The target is a recombinase from Brucella, possibly a single domain of it.

Target sequence: MYSAFLRRQEGRKPSYDRKQLNAVQDMLAMGAGTSEIAKATGLTRQTVIRIGKDPVKADQTLKQWEPQGYDMQRKC

Starting nanobody, numbered sequentially along the chain: QVKLEESGGGLVQAGGSLRLSCAASERNSRISGMAWFRQAPGAEREFVAVITLLRDKTYYADSVKGRFTISRDNAKVTVYLQMNNLKREDTAVYFCAVILLLGNLKAARNYVYWGQGTQVTVSS

The two are predicted to dock like this:
């Protein structure tokens, strides 16, 4: 019934967009607390904590869902 | 483990310039930023400058703004500190440092890997 073609429809989209990710990173860099950041960005505290623990992974995850991250066109 | 090697320190006259380099032994995919700290004799280690590796955001201590510039080379995990208009107060051992978990970038306690340091001496 289901095939590998349908696997993408069940993928997980990040709970944050680029603007929210940038804001979390900037506020963390300045020493803001996770509750303050969550309130300012509209994200859950858990999402803010997850971003801070692995900001590279959070960025990579978001790039998988963004057209601008399709820089492979330049490397062809 | 990331090993850091600083270079470019030395003796320079006040008003002069130096460029420090810090090379990481290899790229660690979890590095979120690289910074310079400095420590004068009898003083606490103080933040100088940091660059984030995801967005190239830079932050500076107030005492060095307009005189120091941090930059990096994407081909290698190498950061540079261009120090212009050097003052006697800039004399210190300069340390390169790496942060993995994003937090207050000016707090030394958040940095997990440190170089051995390079001496910068500014003569009057």
């Amino acid at each position: 019934m289901y095939s590998a073609f349908l696997r993408r429809q069940e993928g997980r989209k990040p709970s944050y967009d680029r603007k929210q990710l940038n804001a979390v990173q900037d506020m963390l860099a300045m020493g803001a607390g996770t509750s303050e950041i969550a309130k300012a960005t509209g994200l859950t505290r858990q999402t803010v904590i997850r971003i801070g623990k692995d900001p590279v992974k959070a960025d990579q995850t978001l790039k998988q869902w963004e057209p601008q991250g399709y820089d492979m066109q330049r490397k062809c | 483990q990331v090993k850091l090697e600083e270079s470019g320190g030395g003796l320079v006259q006040a008003g002069g310039s130096l460029r420090l380099s810090c090379a990481a032994s290899e790229r660690n995919s979890r590095i979120s930023g690289m910074a310079w700290f400095r420590q004068a004799p009898g003083a606490e280690r103080e933040f100088v400058a940091v660059i984030t590796l995801l967005r190239d955001k830079t932050y500076y201590a107030d005492s060095v703004k307009g005189r120091f510039t941090i930059s990096r080379d994407n081909a290698k995990v190498t950061v540079y500190l261009q120090m212009n208009n050097l003052k006697r107060e800039d004399t210190a051992v300069y340390f390169c440092a790496v942060i993995l978990l994003l937090g207050n970038l000016k707090a030394a306690r958040n940095y997990v890997y440190w170089g051995q340091g390079t001496q910068v001496t500014v003569s009057s």

Every effect on binding described here, like every structure, is computed rather than measured.

## Round 1: Position 28

What does N28T, in the binder's CDR1 loop, do?

Prediction: The swap is neutral, by the model. Neither asparagine nor threonine makes lasting contact with the target here, so there is little to gain or lose. The starting design remains the incumbent, the best so far and the base for the next round.

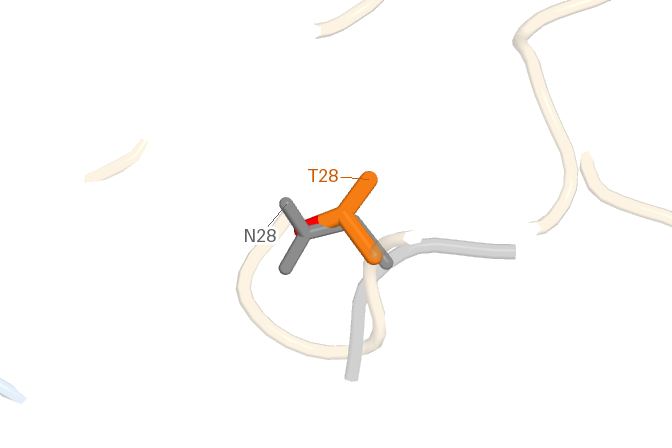
N28T, with no target residue near enough to draw; close-ups show the old side chain in gray, the new in orange and target residues in blue. Throughout, dashed lines are the polar contacts of just the one model drawn; the text goes by what most predictions agree on, which may be fewer bonds.

## Round 2: Glycine in CDR3

What happens when L101G removes a side chain from CDR3?

Prediction: The swap is predicted to boost binding. Leu101 rests against target Lys53, whereas Gly101 only grazes target Gly52, Lys53 and Pro55. Leucine may be too bulky for this spot, or glycine may let the loop settle more comfortably. This design becomes the incumbent.

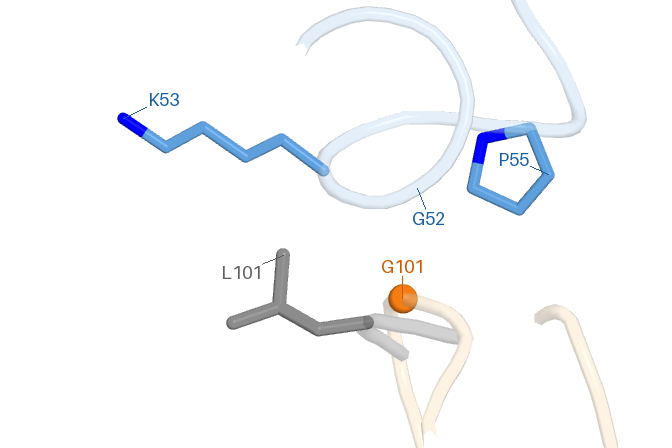
L101G beside target Gly52, Lys53 and Pro55.

## Round 3: A ring at 102

How does the neighbouring position respond to L102F?

Prediction: The modelled interface deteriorates sharply. Leu102 nestles against target Gln25, Leu28 and Pro55, and its backbone hydrogen-bonds to that of target Gly52. Phenylalanine keeps all these partners, so the contacts alone do not explain the loss. A broad, flat ring may fit among them less well than branched leucine. Leu102 stays.

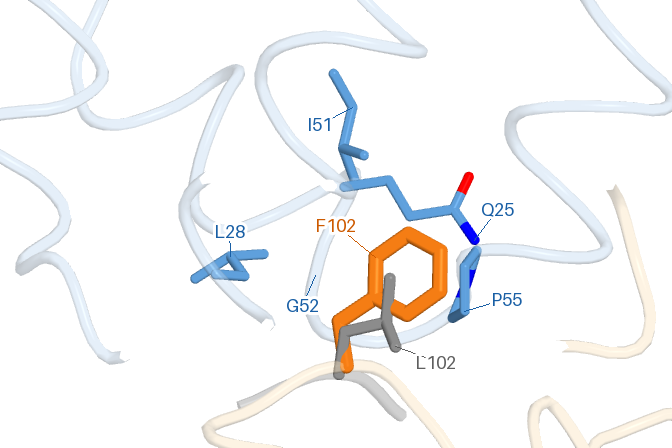
L102F among target Gln25, Leu28, Ile51, Gly52 and Pro55.

## Round 4: Position 99

Does I99T, near the start of CDR3, matter?

Prediction: It is predicted to diminish binding. Neither residue has a steady hold on the target, so any cause is probably indirect, such as a change in how the loop is supported. The incumbent keeps Ile99.

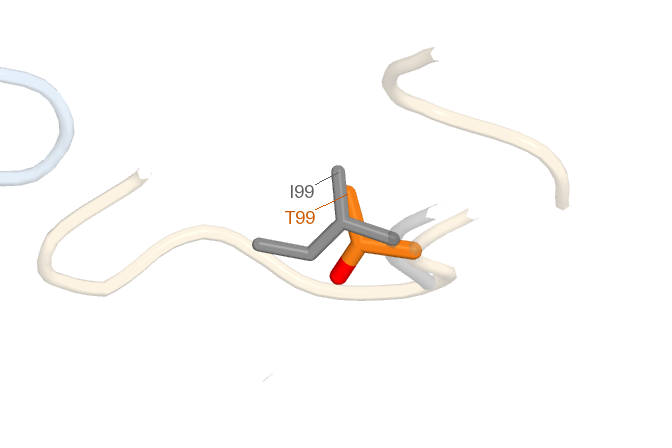
I99T, with no target residue close enough to show.

## Round 5: Along CDR3

What comes of combining L100I, L102G and L105P?

Prediction: A large predicted loss. Gly102 keeps the backbone bond to target Gly52 but has no side chain to lay against target Gln25, Leu28 and Pro55. Pro105 still meets target Ala29 but loses the backbone bond to it, consistent with proline's lack of an amide hydrogen. Ile100 gives up faint contact with target Lys53 and Pro55. The blame cannot be divided, and none is kept.

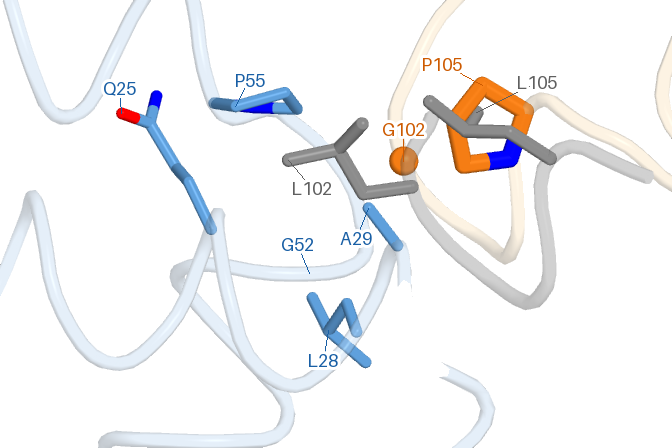
L102G and L105P with target Gln25, Leu28, Ala29, Gly52 and Pro55.

## Round 6: CDR2 and CDR3

How do R55Q, Y59R, L102I and N104S fare together?

Prediction: They are predicted to be strongly deleterious, and the binder can no longer be placed reliably. In the incumbent, Arg55 forms a salt bridge with target Asp26 and hydrogen-bonds to the backbone of target Asn22. Tyr59 leans on target Ala29, and Asn104 shares a backbone bond with target Leu28. Glutamine cannot replace arginine's charge, and isoleucine reshapes position 102, but either explanation is conjecture. The incumbent stands.

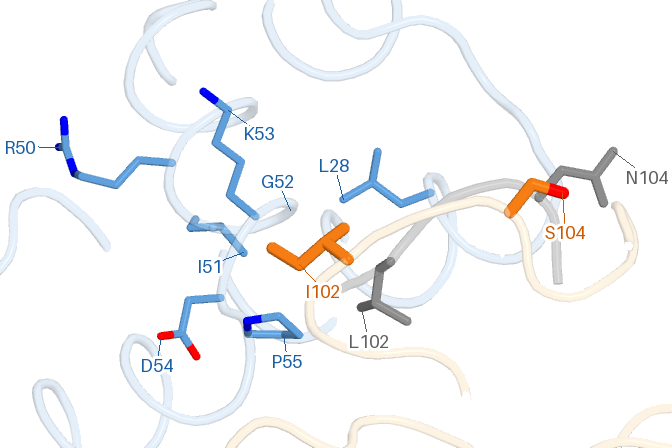
L102I and N104S, laid onto the earlier design's pose, near target Leu28 and Arg50 through Pro55.

## Round 7: Across the loops

What about S29T, S32G, R55L and L105N?

Prediction: The design is far less likely to bind, by the model, and has no trustworthy bound arrangement. The original serines only brush the target, Ser29 at its Val56 and Ser32 at its Pro55. Leu55 cannot form a salt bridge with target Asp26, and Asn105 makes the side chain that met target Ala29 polar. Either could contribute, and the set is dropped.

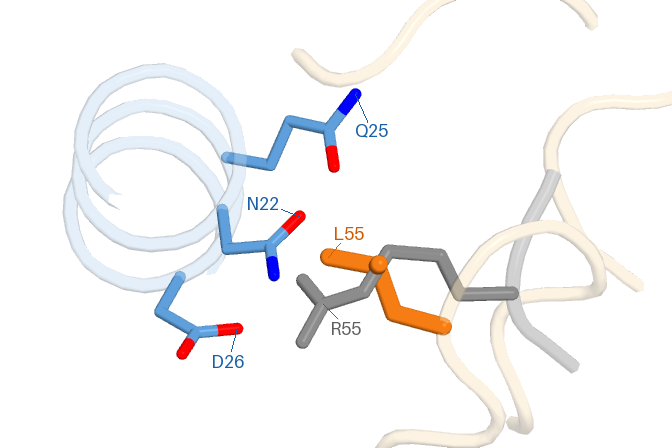
R55L near target Asn22, Gln25 and Asp26.

## Round 8: Positions 59, 101 and 105

Where do Y59K, G101Q and L105F lead?

Prediction: They are predicted to diminish binding greatly. Lys59 hardly reaches target Ala29, where tyrosine made firm contact, and Phe105 touches that alanine without leucine's backbone bond. Gln101 lies against target Lys53, restoring bulk where removing it had helped. New contacts from binder Ser32 to target Pro55 and binder Arg55 to target Asn22 do not compensate, so the incumbent holds.

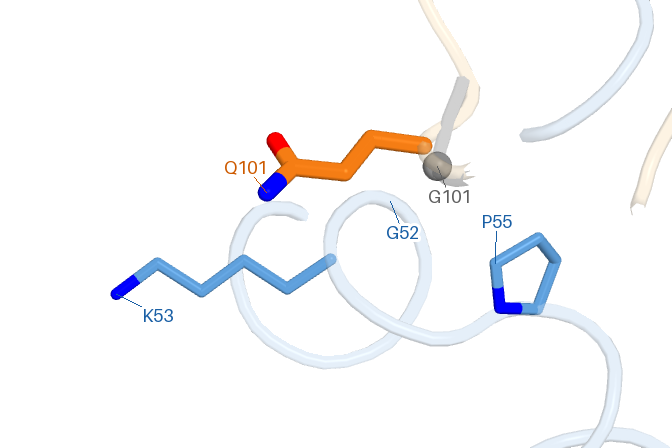
G101Q beside target Gly52, Lys53 and Pro55.

## Round 9: Polar side chains

What is the effect of Y59N, L102T and N104D?

Prediction: The predicted loss is large, with no dependable placement on the target. Asn59 and Thr102 offer less nonpolar surface to the patch around target Leu28, Ala29 and Pro55, while Asp104 adds a charge where asparagine lay against target Gly31. That mismatch is a plausible cause, though unproven. All are discarded.

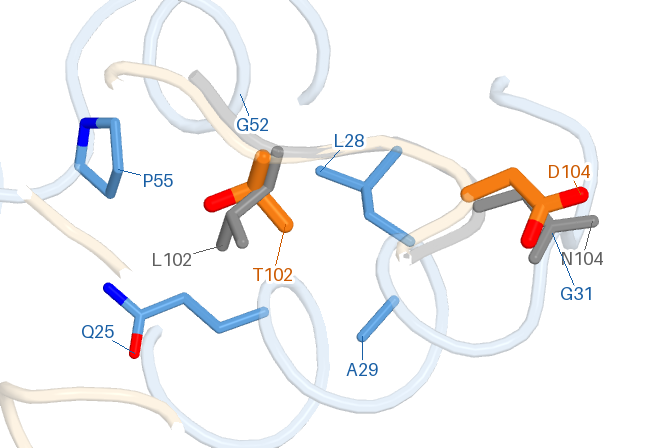
L102T and N104D with target Gln25, Leu28, Ala29, Gly31, Gly52 and Pro55.

## Round 10: Valine at 102

How does L102V do on its own?

Prediction: The swap is predicted to be deleterious, though less so than phenylalanine. Valine retains leucine's partners and backbone bond, and even adds target Ala29. The contacts give no clear reason for the loss, but the shorter side chain may fill the space less snugly. Leucine stays.

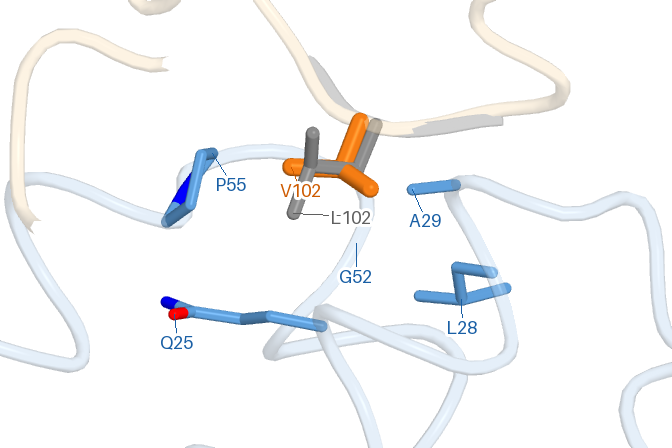
L102V among target Gln25, Leu28, Ala29, Gly52 and Pro55.

## Round 11: Positions 33 and 99 to 101

What follows from G33A, I99T, L100Y and G101T?

Prediction: The modelled interface improves. Thr101 sits against target Lys53, which glycine only grazed, perhaps supplying contact without leucine's bulk. Tyr100 skims target Lys53 and Pro55 as leucine did, and now target Asp54 too. Ala33 and Thr99 make no lasting contact.

Elsewhere, binder Arg30 gains a salt bridge with target Asp54, and binder Ser32 and Arg55 settle against target Pro55 and Asp26, respectively. Binder Asn104 and Leu105 lose their backbone bonds to the target, and Asn104 leaves target Gly31. All four swaps enter the incumbent, including I99T, which was a loss alone. A gain for a group does not show that each member helps.

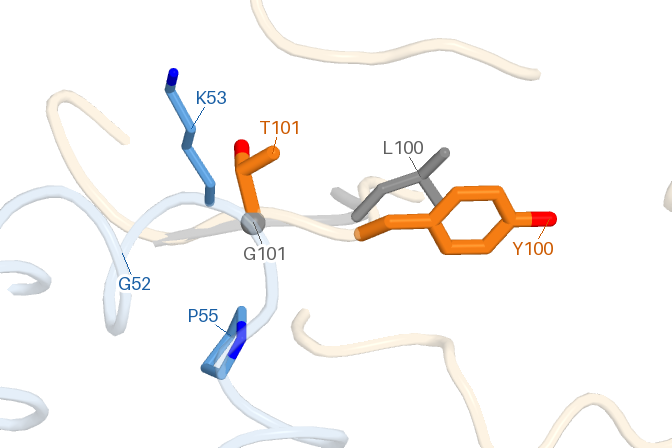
G101T and L100Y beside target Gly52, Lys53 and Pro55.

## Round 12: Exchanging aromatics

How does the new incumbent take R30Y, Y59F, Y100M and G103S?

Prediction: The combination is predicted to diminish binding steeply. Tyr30 trades the salt bridge with target Asp54 for a light touch on target Val56. Phe59, Met100 and Ser103 keep their predecessors' contacts, yet binder Leu102 slips off target Leu28, and the packing just gained by binder Ser32 and Arg55 disappears. The cost may be spread across these changes, and no swap is retained.

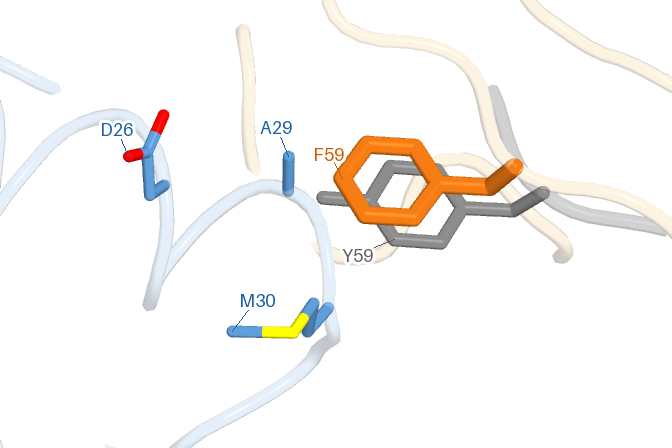
Y59F near target Asp26, Ala29 and Met30.

## Round 13: Positions 100 to 103

What if CDR3 receives Y100L, T101L, L102S and G103V?

Prediction: The modelled interface deteriorates badly, and the binder shifts. Leu100 and Leu101 lose touch with the target. Ser102 bonds to the backbone of target Gly52 and meets target Pro55, but abandons target Gln25 and Leu28, the latter now contacted by Val103. New hydrogen bonds appear, including binder Tyr59 to target Asp26, while binder Arg30 loses its salt bridge. The new bonds apparently cannot make up for what is lost, and the incumbent is unchanged.

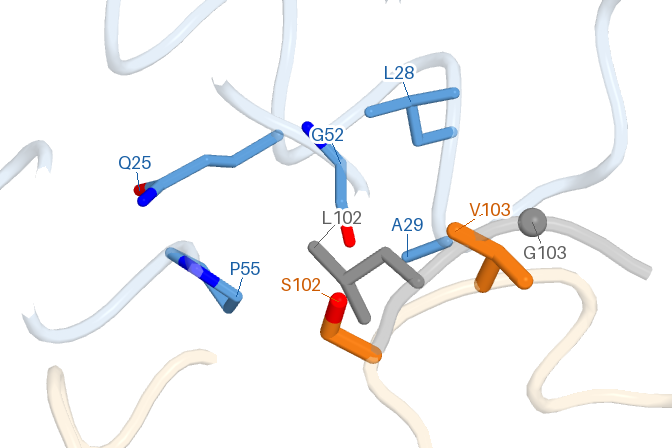
L102S and G103V with target Gln25, Leu28, Ala29, Gly52 and Pro55.

## Round 14: Larger residues in CDR1

What do S29W, S32Y and L105M bring?

Prediction: A large predicted loss. The rings find no new partners: Trp29 only brushes target Val56, and Tyr32 meets target Pro55 as serine did. Met105 recovers the backbone bond to target Ala29, but binder Leu54 loses its packing against target Pro55, as do binder Arg55 and Lys57 against target Asp26. Bulk in CDR1 may be nudging CDR2 away. The swaps are set aside.

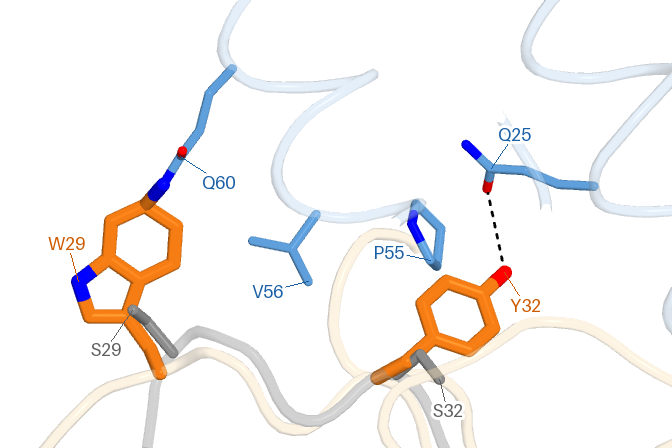
S32Y and S29W near target Gln25, Pro55, Val56 and Gln60.

## Round 15: Valines and a proline

How do I31V, Y59V and G103P play out?

Prediction: Together they are predicted to boost binding. Pro103 presses against target Gly52, whereas glycine only skimmed target Leu28, and its ring may steady the loop beside binder Leu102. Val59 touches target Ala29 and Met30 more lightly than tyrosine, and Val31 remains on the fringe of target Val56.

Binder Leu54 and Arg55 now reach target Gln25, and binder Lys57 reaches target Ala29. Arg55 loses packing against target Asp26 but keeps the salt bridge. No swap can be credited alone, and all three join the incumbent.

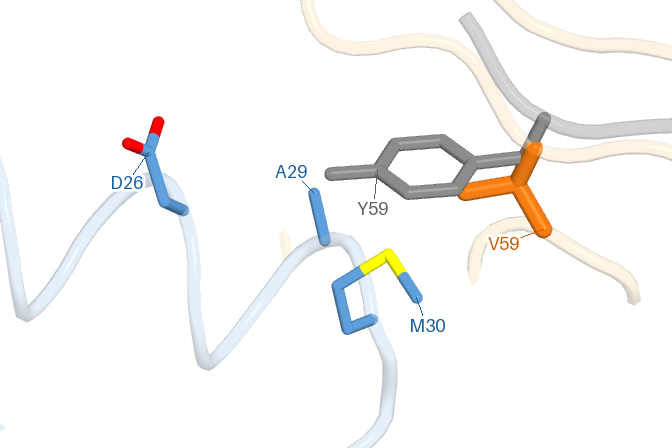
Y59V near target Asp26, Ala29 and Met30.

## Round 16: CDR1 and CDR3

What results from R30K, V31I, L102N and L105F?

Prediction: By the model, this variant is much less likely to bind. Asn102 keeps leucine's partners and adds a hydrogen bond to the backbone of target Gln25. Lys30 forms a salt bridge with target Asp54, which the incumbent's Arg30 now only grazes, while Ile31 and Phe105 change no partners. However, CDR2 loses its recent contacts with target Gln25 and Ala29, and burying a polar amide at 102 may cost more than its bond repays. The incumbent stays.

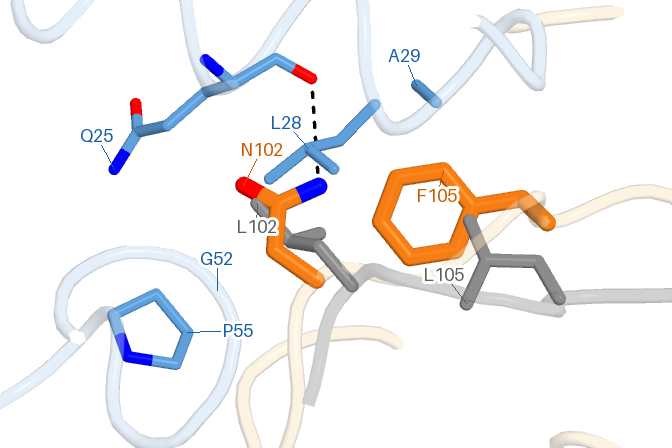
L102N and L105F with target Gln25, Leu28, Ala29, Gly52 and Pro55.

## What this target wants

The best design comes from round 15 and is predicted to be far more likely to bind than the start. It carries I31V, G33A, Y59V, I99T, L100Y, L101T and G103P.

Final sequence: QVKLEESGGGLVQAGGSLRLSCAASERNSRVSAMAWFRQAPGAEREFVAVITLLRDKTVYADSVKGRFTISRDNAKVTVYLQMNNLKREDTAVYFCAVTYTLPNLKAARNYVYWGQGTQVTVSS

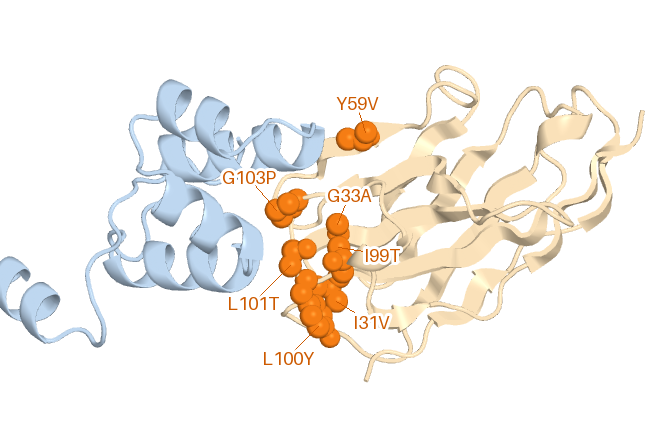
The final complex, with the target pale blue, the binder pale orange and side chains that differ from the start as orange spheres.

The predictions favor leucine at binder position 102, fitted against target Gln25, Leu28 and Pro55 and bonded through its backbone to target Gly52. Phenylalanine and valine each lose on their own, and every combination replacing it loses too. Beside it, the favored designs have a small residue at 101, glycine or threonine, facing target Lys53, and the best has proline at 103. Binder Leu105 covers target Ala29, and the small Ser32 meets target Pro55.

In CDR2, the favored arrangement sets nonpolar Leu54 against target Gln25, Pro55, Val56 and Asp59, positive Arg55 opposite target Asp26, and Lys57 along target Ala29 and Met30.

The predictions argue most directly against resizing Leu102. They also disfavor a polar residue there, an uncharged residue at 55, replacements for Leu105 and large rings in CDR1, though that evidence comes only from grouped swaps. On this mostly helical surface, they appear to reward a close fit more than added polar bonds.